Mutating an antibody Fv against a BrnT family toxin

The target was a bacterial BrnT family toxin: MFLAWTWDNEKNRTNKCDHGLSFESAQYVFRDLLAVSRPDPYPHEERWQTIGMIGNMTIFVVHTWPDPDPDTGEETGRIISAREATPYERRAYEEGTL

The starting Fv, with heavy chain (HC) and light chain (LC) each numbered sequentially: VH: QVQLQESGPGLVAPSQSLSITCTVSGFSLTNAHINWVRQPPGKGLEWLGMISFDDKTYYNSALKSRLSISKDNSKSQVFLKMNSLHTDDTARYYCARIRNAALGYWGQGTTVTVSS VL: DIVLTQSPASLSASVGETVTITCRASGNVDDDLAWYQQKQGKSPQLLVYYASKLADGVPSRFSGSGSGTQYSLKINSLQPDDFGSYYCQHRDEEVTFGGGTKLEIK

All structures and effects on binding described here were computed predictions, not laboratory measurements.

The first candidate, LC Y50I, was predicted to bind more weakly than its parent, the starting Fv. The mutation replaced an aromatic side chain in CDR-L2 with a smaller aliphatic one. Neither Fv could be placed reliably on the toxin, so no contacts explained the loss.

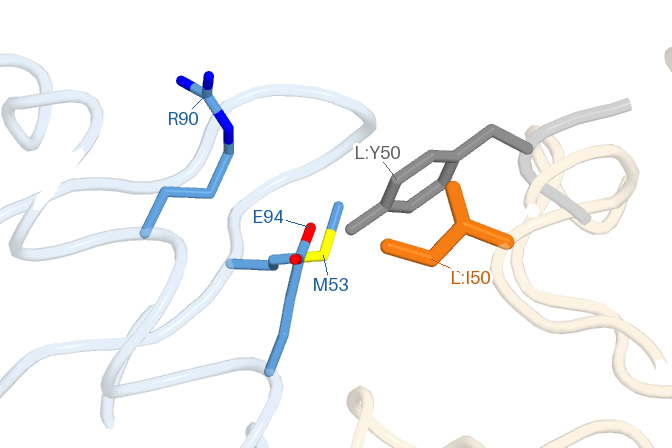
LC Y50I near target Met53, Arg90 and Glu94, with the old side chain gray, the new one orange and target residues blue. Dashes in these pictures mark polar contacts in a single prediction; the text goes by what most predictions agree on, which may be fewer bonds.

HC D55G + LC A51V disfavored binding in the model. The pair removed a charge from CDR-H2 and added bulk to CDR-L2. The binding mode remained uncertain, and neither mutation could be blamed individually.

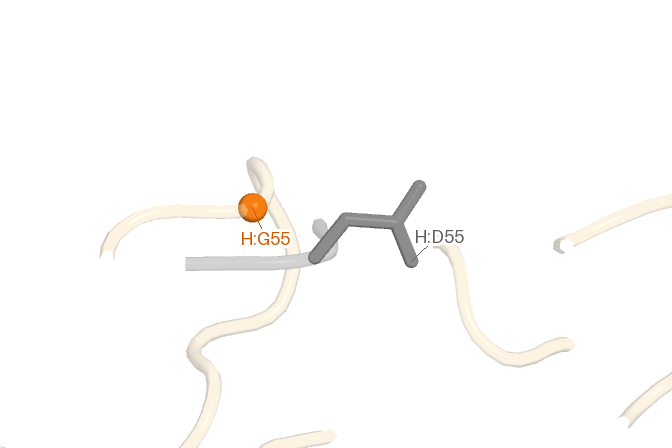
HC D55G, with no target residue near enough to draw.

For LC E93Y, the prediction was poorer binding than the parent's. An acidic CDR-L3 residue became a neutral aromatic one, but without a dependable complex the cause was unclear.

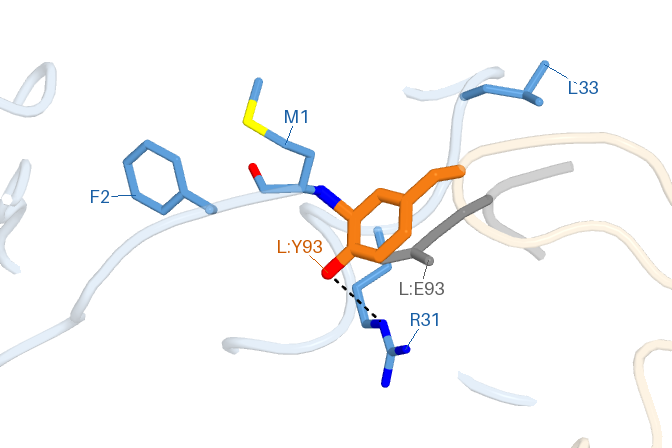
LC E93Y near target Met1, Phe2, Arg31 and Leu33.

The next mutation was LC D92G, and its computed effect was a looser hold. Glycine removed a carboxylate and may have made CDR-L3 more flexible, though there were still no trustworthy contacts to read. The starting Fv remained the parent.

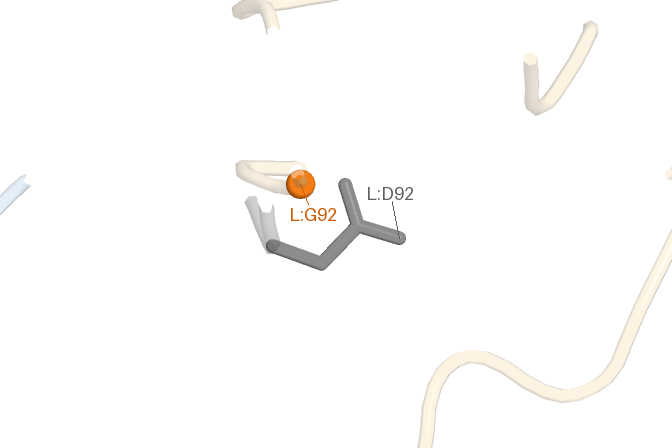
LC D92G, with no target residue within drawing range.

With HC F53L + LC Y50I, the Fv was expected to outbind the parent by a wide margin, and a well-defined complex emerged. HC Leu53 in CDR-H2 nestled against target Val36, Thr97 and Leu98, while LC Ile50 only grazed target Met53, Asn56 and Glu94. Because LC Y50I alone had been unfavorable, the comparison pointed to the leucine, at least alongside that isoleucine. It probably fitted between the toxin's strand and C-terminal tail better than a rigid ring. Both mutations were carried forward in the new parent.

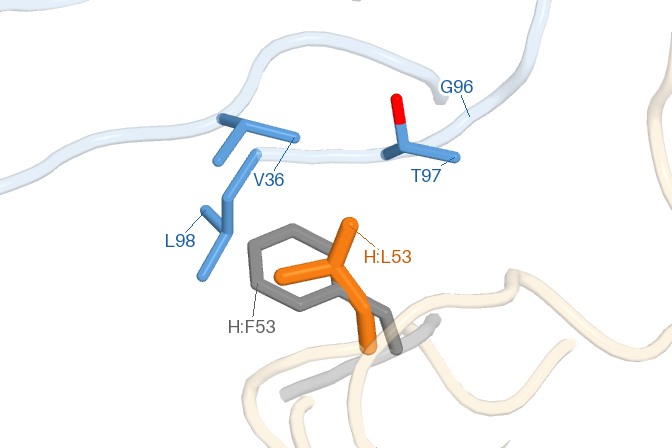
HC F53L near target Val36, Gly96, Thr97 and Leu98.

The HC N31K candidate was predicted to bind much more weakly than this parent. In CDR-H1, HC Asn31 had rested on target Thr97 and hydrogen-bonded to the backbone of target Leu98, whereas lysine merely brushed target Gly96 and Thr97. HC His33 also lost its packing against target Gly96, and LC Glu93 its backbone hydrogen bond to target Arg31. In this background, the disturbance apparently spread beyond the mutated site.

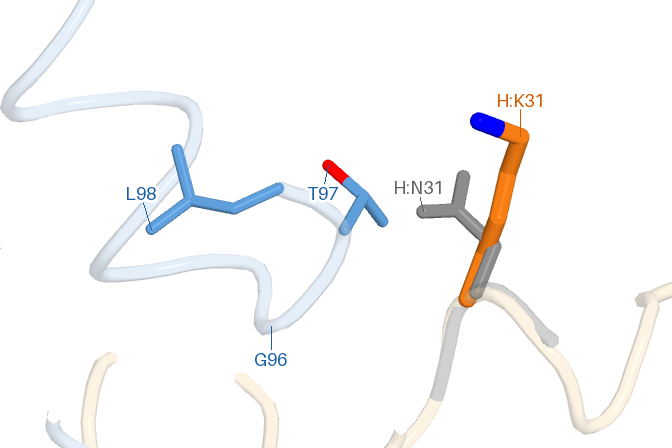
HC N31K near target Gly96, Thr97 and Leu98.

HC N31T + HC R99H strongly disfavored modelled binding. The pair replaced both the asparagine holding the toxin's tail and the CDR-H3 arginine that had formed a salt bridge with target Glu95, and no reliable complex remained. Histidine, shorter and mostly uncharged, was unlikely to preserve that bridge, but the two effects could not be separated.

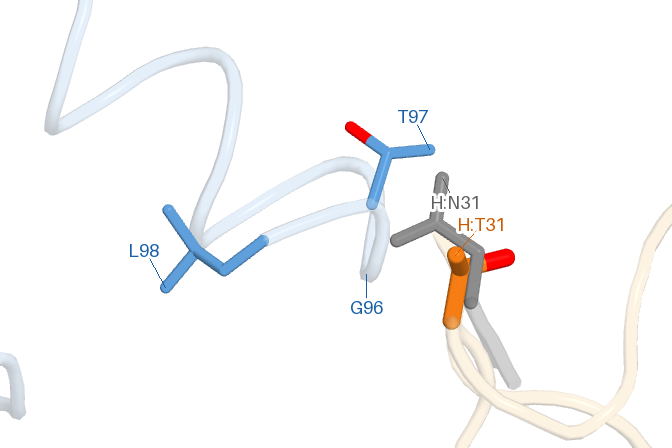
HC N31T near target Gly96, Thr97 and Leu98.

For HC N31D, the prediction was worse binding. Aspartate made only glancing contact with target Gly96 and Thr97, and the hydrogen bond to target Leu98 disappeared. Since aspartate matches asparagine in size, its negative charge or missing amide donor was the likelier cause.

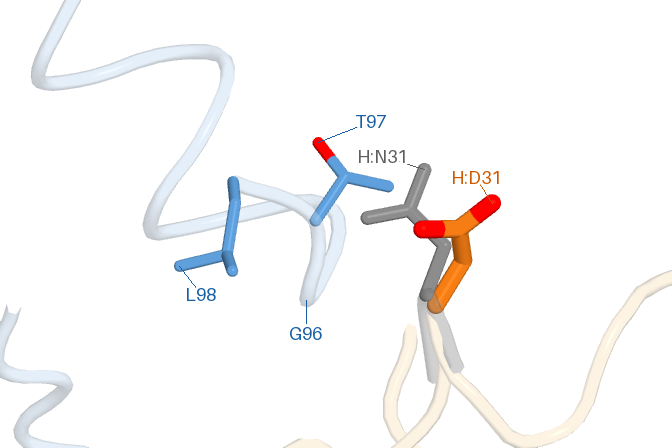
HC N31D near target Gly96, Thr97 and Leu98.

The next mutation was LC V95I, and its computed effect was a tighter hold. The CDR-L3 valine had scarcely reached target Leu33, whereas isoleucine packed against it. One extra carbon plausibly closed a gap beside this hydrophobic side chain. A backbone hydrogen bond also appeared between HC Ala32 and target Gly96. This candidate became the parent.

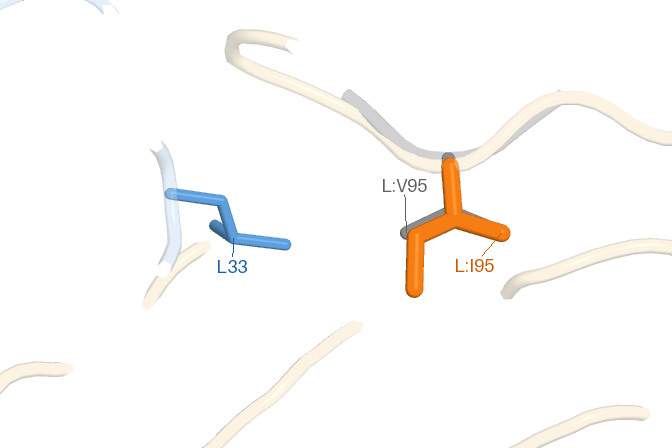
LC V95I near target Leu33.

With LC R91A, the Fv was expected to fall far short of the parent. LC Arg91 in CDR-L3 had done three jobs: a salt bridge with target Asp32, packing against target Leu33 and Leu34, and a hydrogen bond to target Tyr93. Alanine offered neither the reach nor the charge, which probably explained why the Fv no longer had a clear placement.

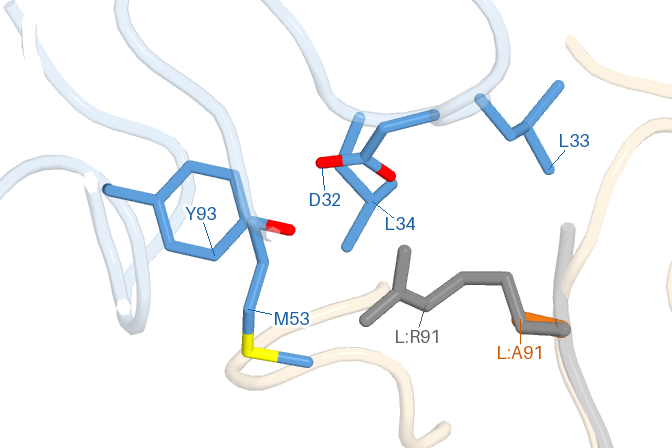
LC R91A overlaid on the parent's pose, near target Asp32, Leu33, Leu34 and Tyr93.

The HC L53Y + HC Y58F candidate was predicted to bind much more weakly. HC Leu53 had contacted target Val36, Gly96, Thr97 and Leu98. Tyrosine kept Val36 and Leu98 and added a hydrogen bond to the backbone of target Ser37, but let go of the other two. The hydrogen bonds from HC Asn31 and HC Ala32 to the tail vanished, as did HC His33's packing there. At HC position 58, also in CDR-H2, phenylalanine lay against target Leu33 as tyrosine had. The contacts thus suggested that the ring at position 53 displaced the tail, although neither mutation was tested alone.

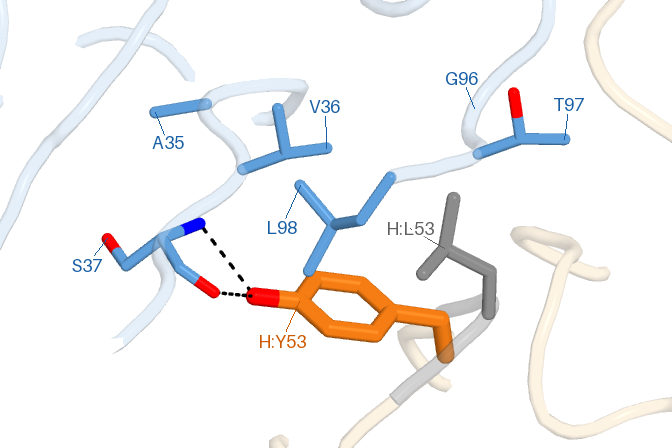
HC L53Y near target Val36, Ser37, Gly96, Thr97 and Leu98.

LC R91Y heavily disfavored binding in the model. The arginine's network around target Asp32 gave way to an uncertain binding mode. Tyrosine is large and can form hydrogen bonds, so bulk and polarity were apparently no substitute for a long, positively charged side chain.

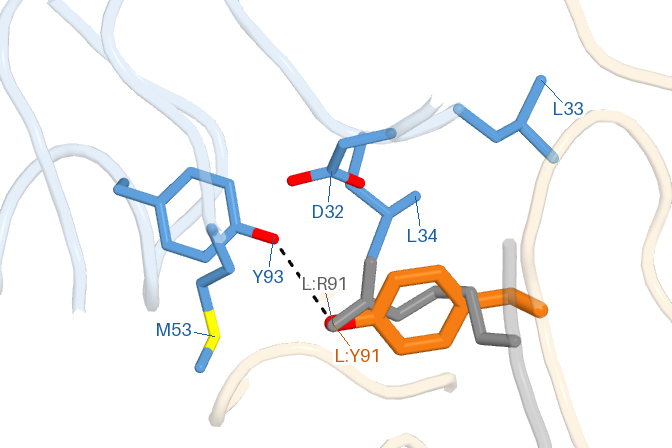
LC R91Y near target Asp32, Leu33, Leu34 and Tyr93.

For HC N31K, now on the parent carrying LC Ile95, the prediction was roughly unchanged binding. Lysine preserved the asparagine's packing on target Thr97 and hydrogen-bonded to the backbones of both Thr97 and Leu98. LC Asp31 gained contact with target Asn56, while HC Ala32 lost its bond to target Gly96. The same mutation had been very costly earlier, so its effect seemed to depend on whether the surrounding interface let it engage the tail. It was not retained.

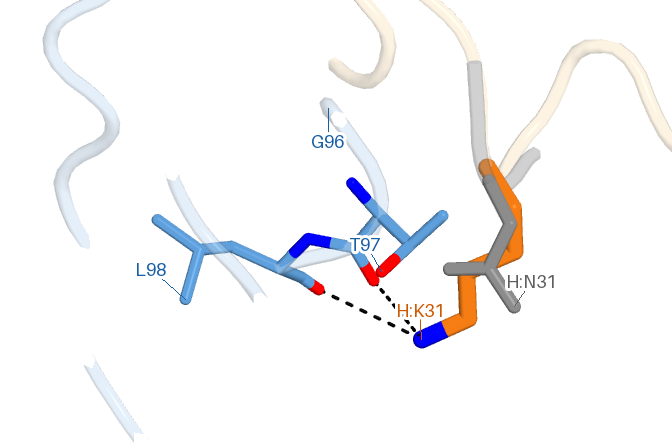
HC N31K beside target Gly96, Thr97 and Leu98.

The next mutation was LC E93D, and the computed hold was neither tighter nor looser. Aspartate kept the glutamate's salt bridge and backbone hydrogen bond with target Arg31 but no longer packed against it, while LC Ile50 settled onto target Met53. Charge seemed to matter more than length here, and the parent kept its glutamate.

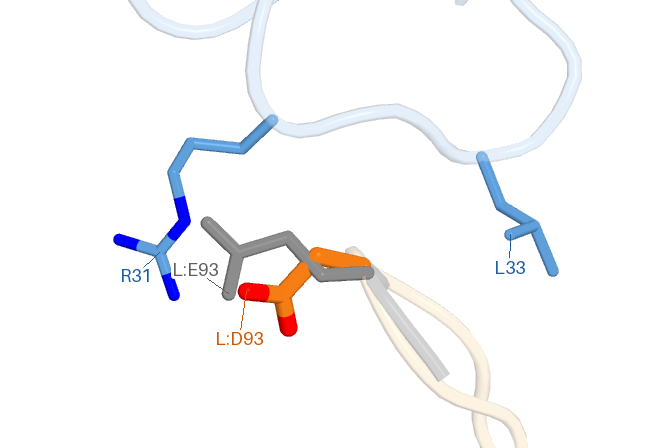
LC E93D near target Arg31 and Leu33.

With LC D30G, the Fv was expected to outbind the parent. The CDR-L1 aspartate had leaned on target Gly55, whereas glycine formed a backbone-to-backbone hydrogen bond with target Asn56. LC Asp31 gained packing against target Asn56 and LC Ile50 against target Met53, although HC Ala32 lost its bond to target Gly96. Removing the side chain probably let the two loops approach more closely. This candidate became the parent.

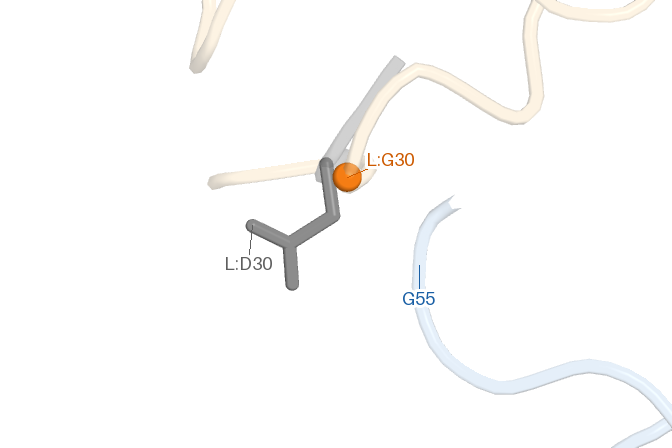
LC D30G near target Gly55.

The HC I98M + LC R91V candidate was predicted to bind far more weakly. HC Ile98 in CDR-H3 had packed against target Leu34, which LC Arg91 also touched, and the double mutant could not be positioned with confidence. Losing the arginine's salt bridge was a plausible cause, given the other replacements there, but the methionine's share was unknown.

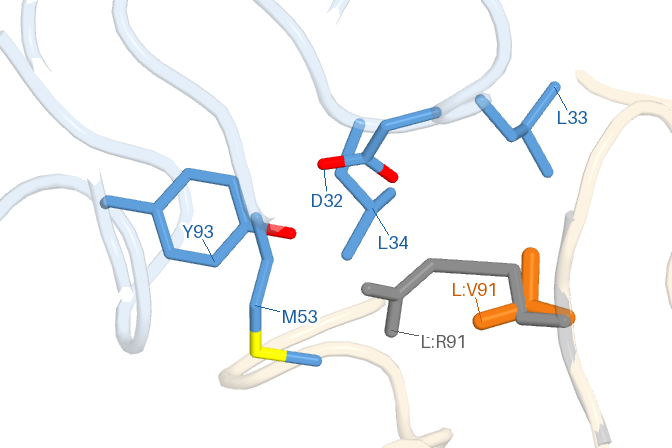
LC R91V overlaid on the parent's pose, near target Asp32, Leu33, Leu34 and Tyr93.

HC M50V sharply disfavored modelled binding. The CDR-H2 methionine had covered target Leu33 and Leu34, and valine left no dependable complex. Though also hydrophobic, its short, branched side chain probably could not span both leucines.

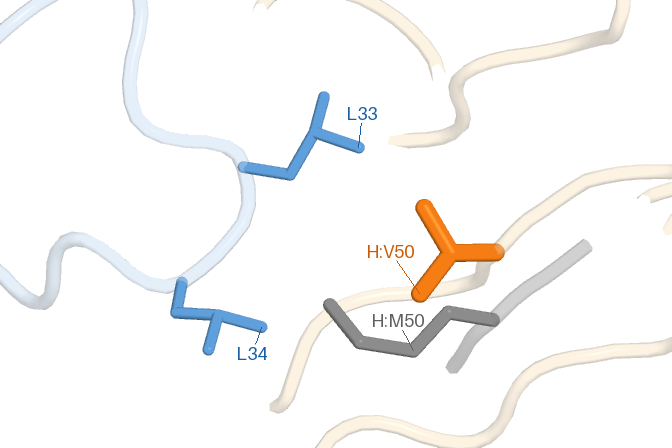
HC M50V near target Leu33 and Leu34.

For HC L53F + HC R99K, the prediction was much worse binding. Lysine maintained the arginine's salt bridge with target Glu95. Phenylalanine retained the leucine's contacts with target Val36 and Leu98 but not Gly96 and Thr97, and HC Asn31 and HC His33 lost their grip on the tail. This echoed tyrosine at position 53 and again implicated the ring, without excluding a cost from the lysine. Neither mutation was kept.

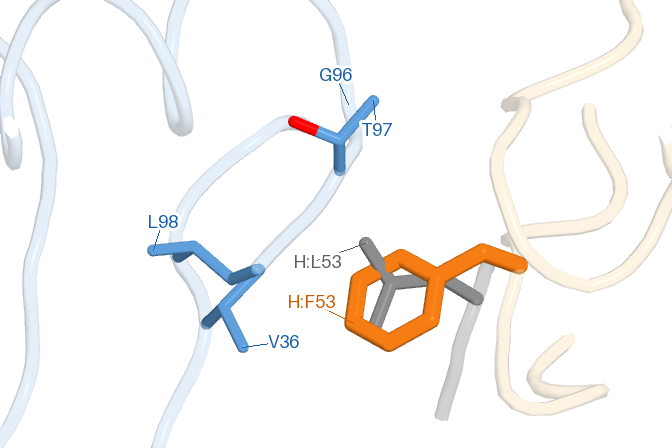
HC L53F near target Val36, Gly96, Thr97 and Leu98.

The best design overall carried HC F53L + LC D30G + LC Y50I + LC V95I and was predicted to bind far better than the starting Fv: VH: QVQLQESGPGLVAPSQSLSITCTVSGFSLTNAHINWVRQPPGKGLEWLGMISLDDKTYYNSALKSRLSISKDNSKSQVFLKMNSLHTDDTARYYCARIRNAALGYWGQGTTVTVSS VL: DIVLTQSPASLSASVGETVTITCRASGNVGDDLAWYQQKQGKSPQLLVYIASKLADGVPSRFSGSGSGTQYSLKINSLQPDDFGSYYCQHRDEEITFGGGTKLEIK

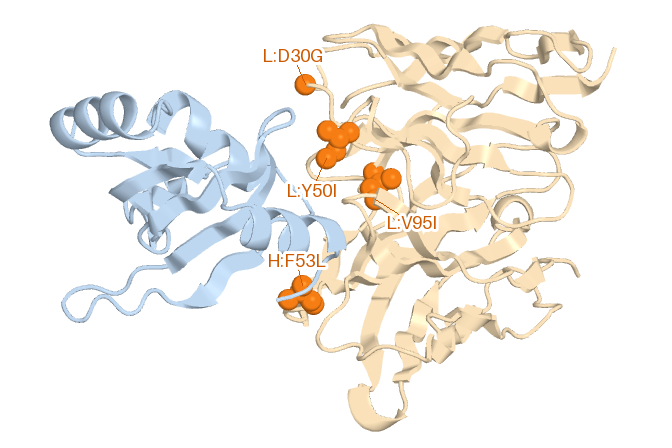
The final complex, with the target pale blue, the Fv pale orange and side chains that differ from the start as orange spheres.

The predictions favored a binder that surrounded target Leu33 and Leu34 with side chains long enough to reach them. HC His33, Trp47, Met50, Tyr58 and Ile98 lined this patch together with LC Ile95. Complementary charges bordered it: above all LC Arg91 facing target Asp32, along with either acid at LC position 93 for target Arg31, HC Arg99 for target Glu95 and LC Lys53 for target Glu94.

At the edges, the predictions favored a close fit over bulk. Leucine at HC position 53 and asparagine at HC position 31 held the toxin's tail, while glycine at LC position 30 met the backbone of target Asn56, which LC Ile50 also contacted. They argued against aromatic rings at HC position 53, shortening HC Met50, replacing LC Arg91, and substitutions at HC position 31 that gave up hydrogen bonding to the tail.